A binder for this site on the DUF1652 domain-containing protein from Pseudomonas faced a mixed chemical problem. Valine, isoleucine and leucine side chains formed a greasy patch where a strand met a helix, and arginines stood at its edge. Covering such a patch releases water, but any charge covered with it needs a new partner.

Target sequence: MAGYGLSSLEIKALLERVFLPDLCRCISRDNDNMDLTLISAEDPSVYVRVPGISLRSLDSSRAIADLVAQVKGLLVARKEAVGLDLPRKMKK

Starting nanobody: EVQLLESGGGLVQPGGSLRLSCAASGRTISSYTLAWFRQAPGKERELVSEIDTSGSTTYADSVKGRFTISRDNSKNTLYLQMNSLKPEDTAVYYCNAIGYINPRLGNYWGQGTLVTVSS

Computed backbone of the complex, before any changes:
């Protein structure tokens, strides 16, 4: 969406809100890219750090939603990899 | 696409040392968060150590002071120096890389390398 879109500050604020209750920390060292850390609210020792997200690539609501879905999926994969909060644990 | 290949595992006595390597191919790892995980038989996989693109590191409490993670971007390789090894360090060790190449978030794993600490 060239010519219309959210500022980098607005994108970071949106991302920090959309992941609640999990804590999203977005840090950019320049105007082009940010690093995103998503920390599990259930267990803060479980987290993922995603480097190098291009702010310019987040130029539509669909691009932002796709990123959000992928990062949420990554946190779920991390939880499963370390054996926490598996949906089927009551089956055992 | 990133491919990860671990090496350096083997049998070692308690108190010994090993250095694990994870060679990456396909893309440079300089823009990736890199980590070592391990999984002992019958146990859940656990994070051992992680290093970000700036070189900032984290360690599981059980390995702090004994293990050192490092990366060499010029060789496209991640390392884990394991000192003062204990039987409870016996596990398959996996390399993990996370990076975002618009519009895909990549989460890559190696095949694992076995470390056995036994007298």
């Amino acid at each position: 969406m060239a010519g219309y879109g959210l500022s980098s500050l607005e994108i970071k604020a949106l991302l920090e809100r959309v992941f609640l209750p999990d804590l999203c920390r977005c840090i950019s060292r320049d105007n082009d890219n940010m690093d995103l850390t998503l920390i599990s609210a259930e267990d803060p020792s479980v987290y993922v750090r995603v480097p190098g997200i291009s702010l310019r690539s987040l130029d539509s609501s669909r691009a932002i939603a796709d990123l959000v879905a992928q990062v949420k999926g990554l946190l779920v994969a991390r939880k499963e990899a370390v054996g926490l909060d598996l949906p089927r644990k009551m089956k055992k | 696409e990133v491919q990860l290949l671990e090496s350096g595992g083997g049998l070692v006595q308690p108190g010994g040392s090993l250095r694990l390597s994870c060679a990456a191919s396909g893309r440079t790892i300089s823009s990736y968060t890199l980590a070592w995980f391990r999984q002992a038989p019958g146990k859940e996989r656990e994070l051992v150590s992680e290093i970000d693109t700036s070189g900032s590191t984290t360690y599981a409490d059980s390995v702090k002071g004994r293990f050192t993670i490092s990366r060499d971007n010029s060789k496209n390789t991640l390392y884990l120096q394991m000192n003062s090894l204990k039987p409870e360090d016996t596990a398959v060790y996996y390399c993990n890389a996370i990076g975002y190449i618009n519009p895909r978030l990549g989460n890559y794993w190696g095949q694992g390398t076995l470390v056995t600490v036994s007298s």

Nothing here was measured: structures and outcomes alike were computed predictions. Residues are numbered sequentially along each chain, not by an antibody scheme.

At the start, the binder's CDR3 loop laid Ile98, Tyr100 and Leu105 on the patch, while its CDR2 residues Glu50 and Asp52 paired with target arginines. Each step made one or two swaps in the baseline, the best binder up to that point.

## Step 1: Position 100

Swapping Tyr100 to Asn brought a large loss in predicted complex formation. The tyrosine had rested against target Gly52, Ile53 and Leu67, whereas the variant could not be placed reliably. A short polar amide was probably poor cover for that nonpolar surface.

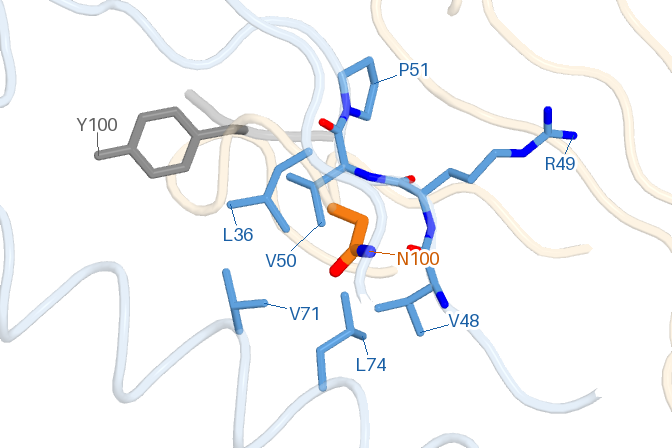
Tyr100 (gray) to Asn (orange), overlaid on the baseline pose, with target residues in blue, including Val50 and Pro51. Each close-up shows one of several predicted models, with close polar atoms joined by dashes; the text goes by what most predictions agree on, which may be fewer bonds.

## Step 2: Position 100

Upon swapping Tyr100 to Phe, the complex was predicted to form far less readily. Only the hydroxyl was removed, yet no dependable binding arrangement emerged. The tyrosine had shown no hydrogen bond to the target, so its contacts did not explain this.

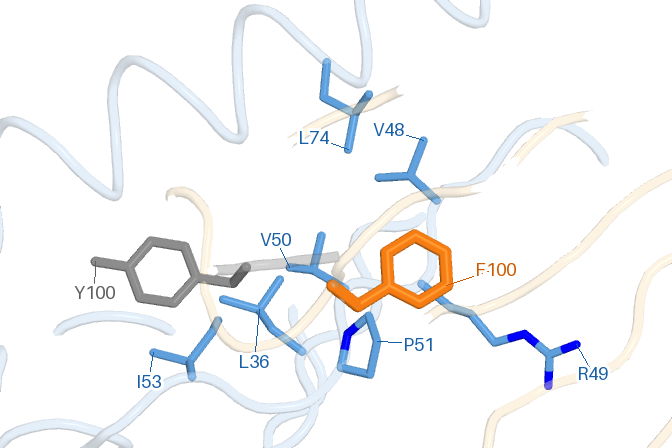
Tyr100 to Phe, overlaid on the baseline pose near target Val50 and Ile53.

## Step 3: Position 100

Predicted affinity after Tyr100 to Leu stood far below the baseline's. The binder's placement became uncertain. Leucine is greasy but branched and shorter than tyrosine, which suggested that hydrophobicity alone was not enough here.

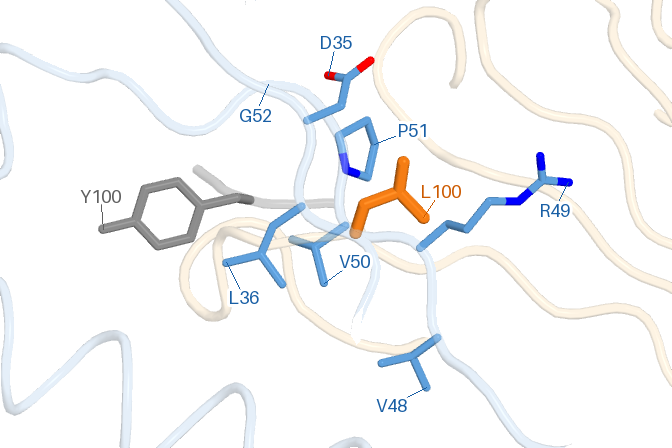
Tyr100 to Leu, overlaid on the baseline pose near target Val50, Pro51 and Gly52.

## Step 4: Positions 54 and 107

Ser54 to Gly with Asn107 to Asp caused a large loss in modelled binding. Ser54, in CDR2, had lacked a steady partner, while Asn107, in CDR3, had leaned on target Leu74. With two swaps and no trustworthy pose, neither could be singled out.

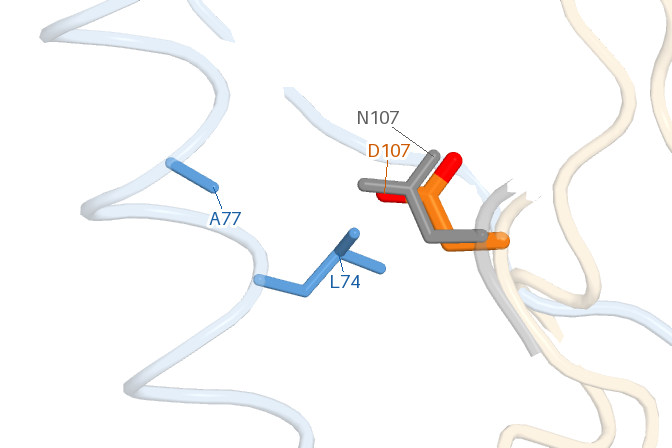
Asn107 to Asp, overlaid on the baseline pose near target Leu74 and Ala77.

## Step 5: Positions 102 and 104

With Asn102 to Gly and Arg104 to Asn, the modelled complex formed much less readily. In CDR3, Asn102 had hydrogen-bonded to target Ser57, and Arg104 had grazed target Gln70. Losing that bond or altering the loop may have mattered, but the variant's position was too doubtful to tell.

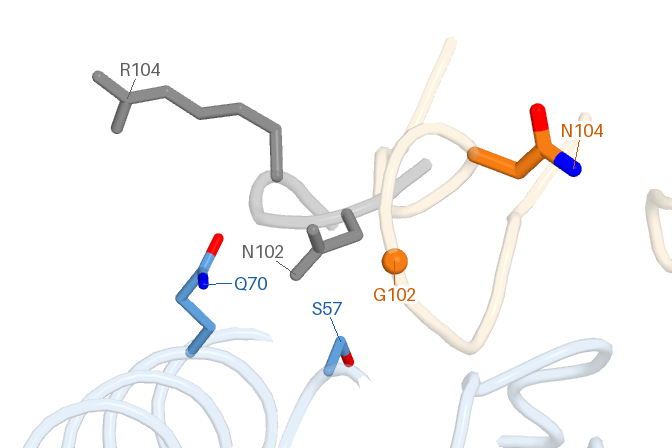
Asn102 to Gly and Arg104 to Asn, overlaid on the baseline pose near target Ser57 and Gln70.

## Step 6: Position 100

Expected affinity after Tyr100 to Asp fell far below the baseline's. No convincing pose was found. A carboxylate is costly to strip of water, and the ring's former partners on the target, Gly52, Ile53 and Leu67, offered no compensating charge.

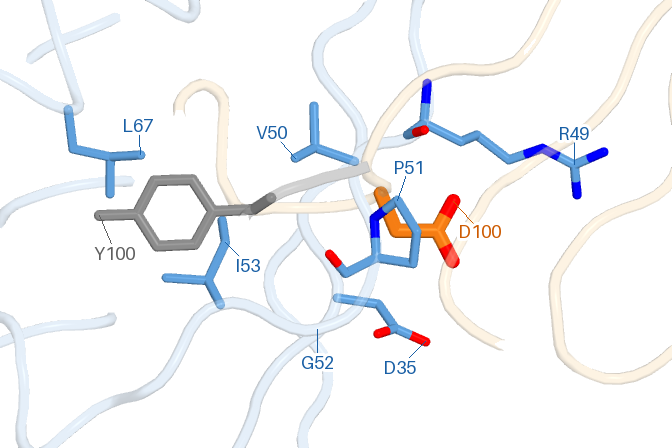
Tyr100 to Asp, overlaid on the baseline pose near target Gly52, Ile53 and Leu67.

## Step 7: Position 107

The consequence of Asn107 to Thr was a large loss in predicted binding. Asparagine had touched target Leu74, but the variant had no reliable fit. Threonine branches close to the backbone and may have disturbed the loop. The starting design remained the baseline.

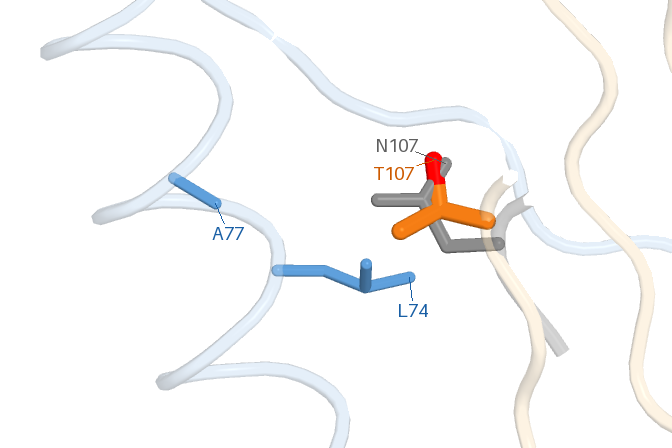
Asn107 to Thr, beside target Leu74 and Ala77.

## Step 8: Positions 33 and 107

Upon swapping Thr33 to Asn and Asn107 to Glu, the complex was predicted to form more readily, and both swaps were carried forward. In CDR1, Asn33 did what threonine had done, hydrogen-bonding to the backbone of target Arg49 and touching target Pro51.

Glu107 kept the contact with target Leu74 and added a salt bridge to target Arg78. Glutamate plausibly suited this helix because its methylenes could lie on the leucine while its charge reached the arginine one turn along. This step alone could not divide the credit between the swaps.

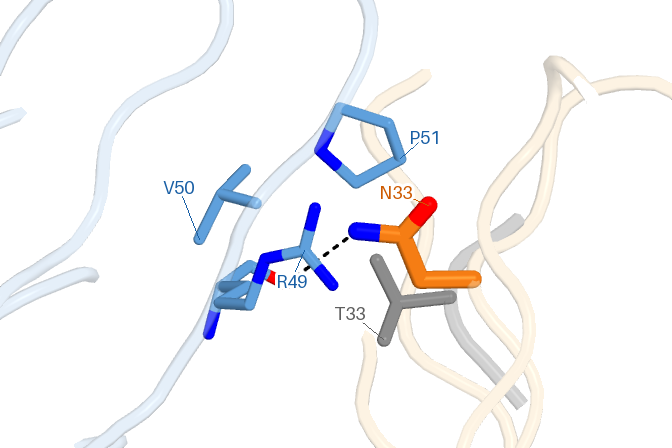
Thr33 to Asn, beside target Arg49, Val50 and Pro51.

## Step 9: Positions 31 and 100

Computed affinity after Ser31 to Lys and Tyr100 to Val stood far below the new baseline's. Ser31 had only brushed target Pro51, while Tyr100 had covered target Ile53 and Leu67. Losing the ring seemed the likelier cause, though the pose was unresolved and the lysine could have contributed.

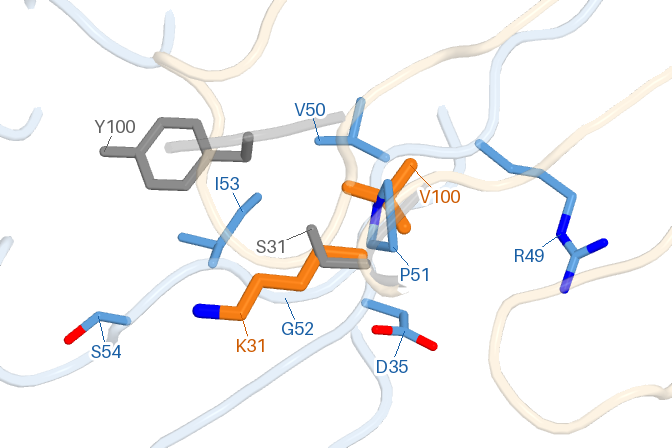
Tyr100 to Val and Ser31 to Lys, overlaid on the baseline pose near target Pro51 and Ile53.

## Step 10: Positions 33 and 100

Asn33 to Thr with Tyr100 to Phe produced a large loss in predicted complex formation. The old contacts with target Arg49, Pro51, Ile53 and Leu67 could no longer be traced with confidence. The variant differed from that of step 2 only by Glu107, which did not rescue it.

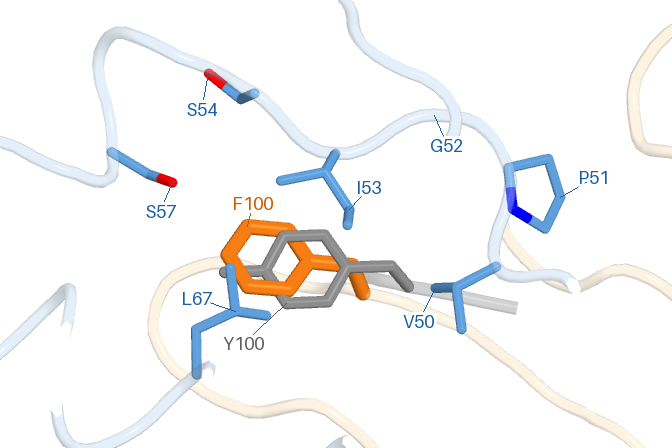
Tyr100 to Phe, beside target Val50, Ile53 and Leu67.

## Step 11: Positions 96 and 100

With Asn96 to Met and Tyr100 to Leu, the modelled complex formed far less readily. No credible arrangement emerged. Methionine was unlikely to replace the hydrogen bond from Asn96 to target Arg78, but Leu100 had already fared badly alone, so the cost of Met96 stayed unknown.

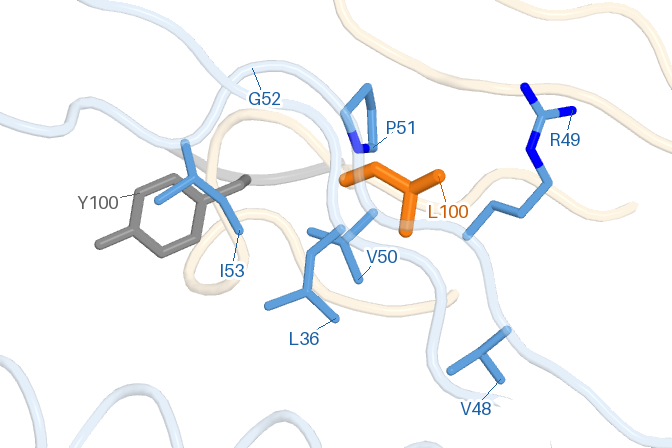
Tyr100 to Leu, overlaid on the baseline pose near target Val50 and Ile53.

## Step 12: Position 103

Predicted affinity after Pro103 to Gly rose above the baseline's, and the swap was kept. The hydrogen bond to target Gln70 survived, since it came from the binder's backbone. Nearby, Tyr100 gained contact with target Val50, and Asn102 stopped resting against target Ser57. Proline restricts a backbone and glycine frees it, so CDR3 may have settled more comfortably onto the patch.

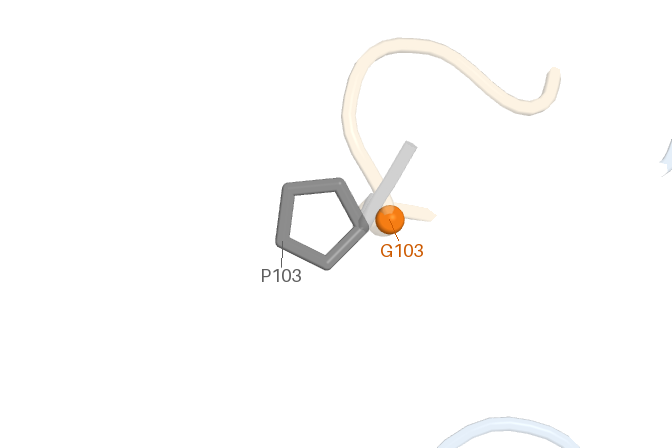
Pro103 to Gly, with no target residue near enough to be drawn.

## Step 13: Positions 31 and 107

Ser31 to Gln with Glu107 to Gln led to a large loss in computed binding. Position 31 still only grazed target Pro51. Gln107 stayed on target Leu74, but the salt bridge to target Arg78 became a hydrogen bond.

Glutamine has nearly the shape of glutamate, so the missing charge was the likeliest cause, although it was not tested alone. Shifts elsewhere, including a salt bridge from binder Glu50 to target Arg49, did not compensate.

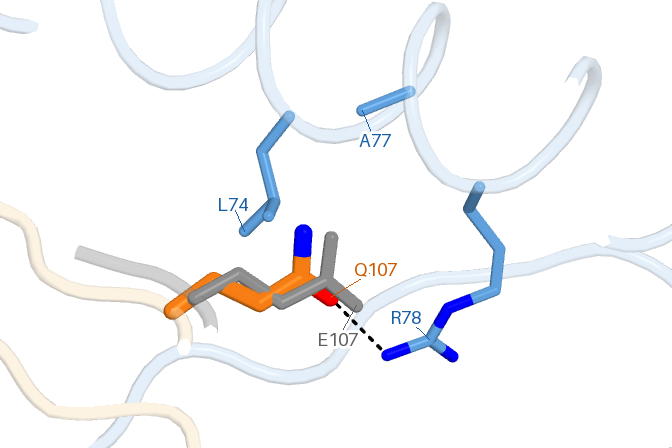
Glu107 to Gln, beside target Leu74, Ala77 and Arg78.

## Step 14: Positions 100 and 103

Upon swapping Tyr100 to Phe and Gly103 to Asn, the complex was predicted to form about as readily, and the baseline stayed unchanged. Like tyrosine, Phe100 covered target Val50, Ile53 and Leu67. Asn103 kept the backbone bond to target Gln70 and added a hydrogen bond to target Ser57.

The hydroxyl was therefore dispensable in this setting. Both earlier Phe100 variants had carried Thr33 and Pro103, so tolerance of the swap apparently depended on the rest of the binder.

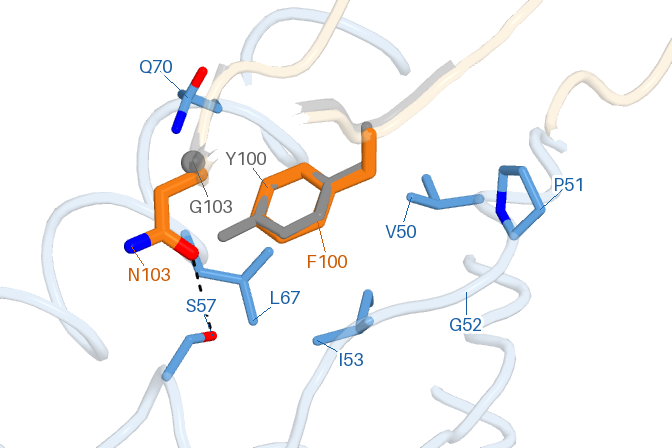
Tyr100 to Phe and Gly103 to Asn, beside target Ile53, Ser57, Leu67 and Gln70.

## Step 15: Positions 100 and 105

Expected affinity after Tyr100 to Asp and Leu105 to Ile lay far below the baseline's. Asp100 held none of the ring's contacts. Ile105 kept target Val50 and Leu74 and the backbone bond to target Gln70, but no longer packed against that residue or target Val71. Binder Ile98 and Glu107 lost target Leu74, and Gly103 lost its hydrogen bond, suggesting a general loosening of CDR3.

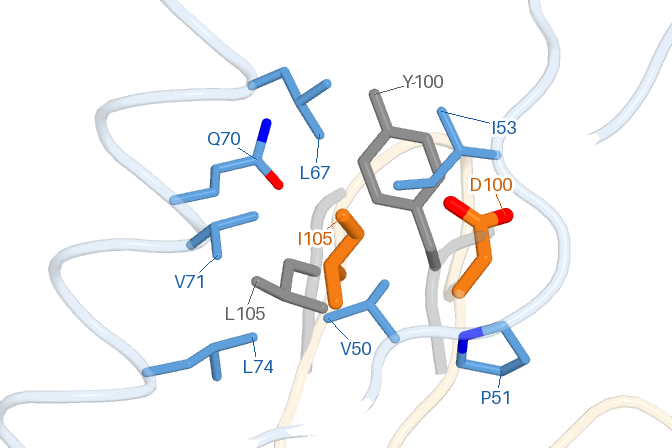
Leu105 to Ile and Tyr100 to Asp, beside target Val50, Leu67, Val71 and Leu74.

## Step 16: Position 33

Reverting Asn33 to Thr meant a loss in predicted complex formation. The bond to the backbone of target Arg49 remained, but binder residues 33 and 53 both lost contact with target Pro51. New contacts from binder Glu50 and Ile98 did not make up the difference. This single swap showed that Asn33 contributed in its own right, perhaps by seating CDR1 and CDR2 against the proline.

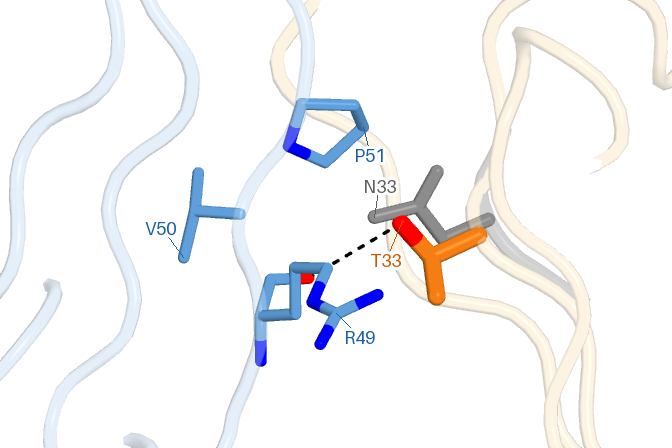
Asn33 to Thr, beside target Arg49, Val50 and Pro51.

## Step 17: Position 105

Upon swapping Leu105 to Phe, the modelled complex formed far less readily. Leucine had nestled among target Val50, Gln70, Val71 and Leu74, whereas the variant found no secure placement. The rigid, larger ring was probably a poor fit for that space.

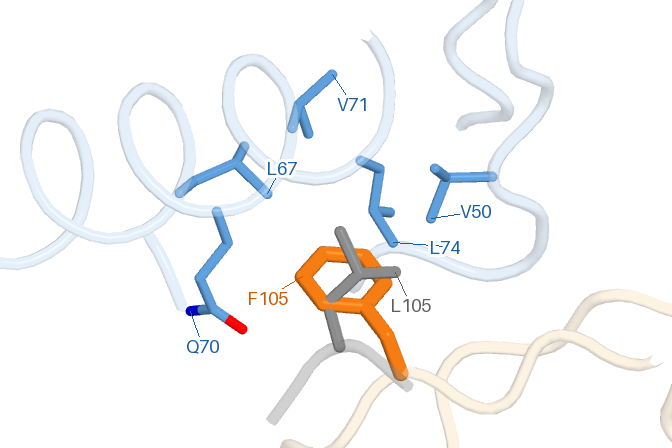
Leu105 to Phe, beside target Val50, Gln70, Val71 and Leu74.

## What the predictions favored

The best design was that of step 12, carrying Thr33 to Asn, Pro103 to Gly and Asn107 to Glu. Its predicted binding was far better than the starting design's, and its interface was modelled with confidence.

Final nanobody: EVQLLESGGGLVQPGGSLRLSCAASGRTISSYNLAWFRQAPGKERELVSEIDTSGSTTYADSVKGRFTISRDNSKNTLYLQMNSLKPEDTAVYYCNAIGYINGRLGEYWGQGTLVTVSS

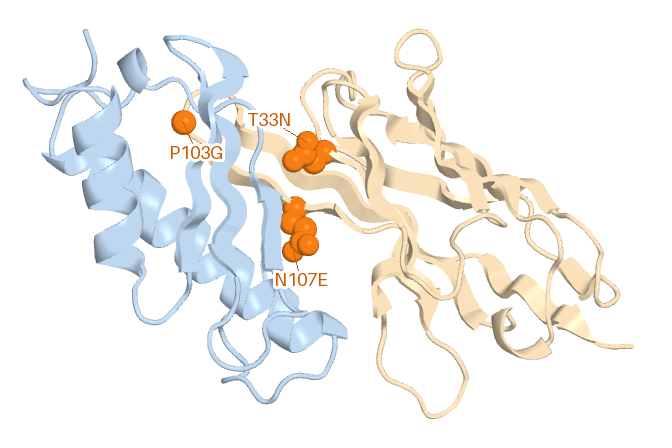
The final complex, with the target pale blue, the binder pale orange and the side chains that differ from the start as orange spheres.

At the centre, the predictions favored hydrophobic CDR3 side chains of particular shapes: an aromatic ring at 100, most dependably tyrosine, over target Val50, Ile53 and Leu67, and leucine at 105 between strand and helix. Binder Ile98 shared this patch, and Asp52 paired with target Arg49, though neither was varied.

At the rim, they favored asparagine at 33 against target Pro51 and the Arg49 backbone, glutamate at 107 spanning target Leu74 and Arg78, and glycine over proline at 103, with its backbone bonded to target Gln70.

They argued against aliphatic or small polar residues at 100, phenylalanine at 105 and threonine at 107. On the weaker evidence of paired swaps, they also disfavored isoleucine at 105 and either a shorter acid or a neutral glutamine at 107.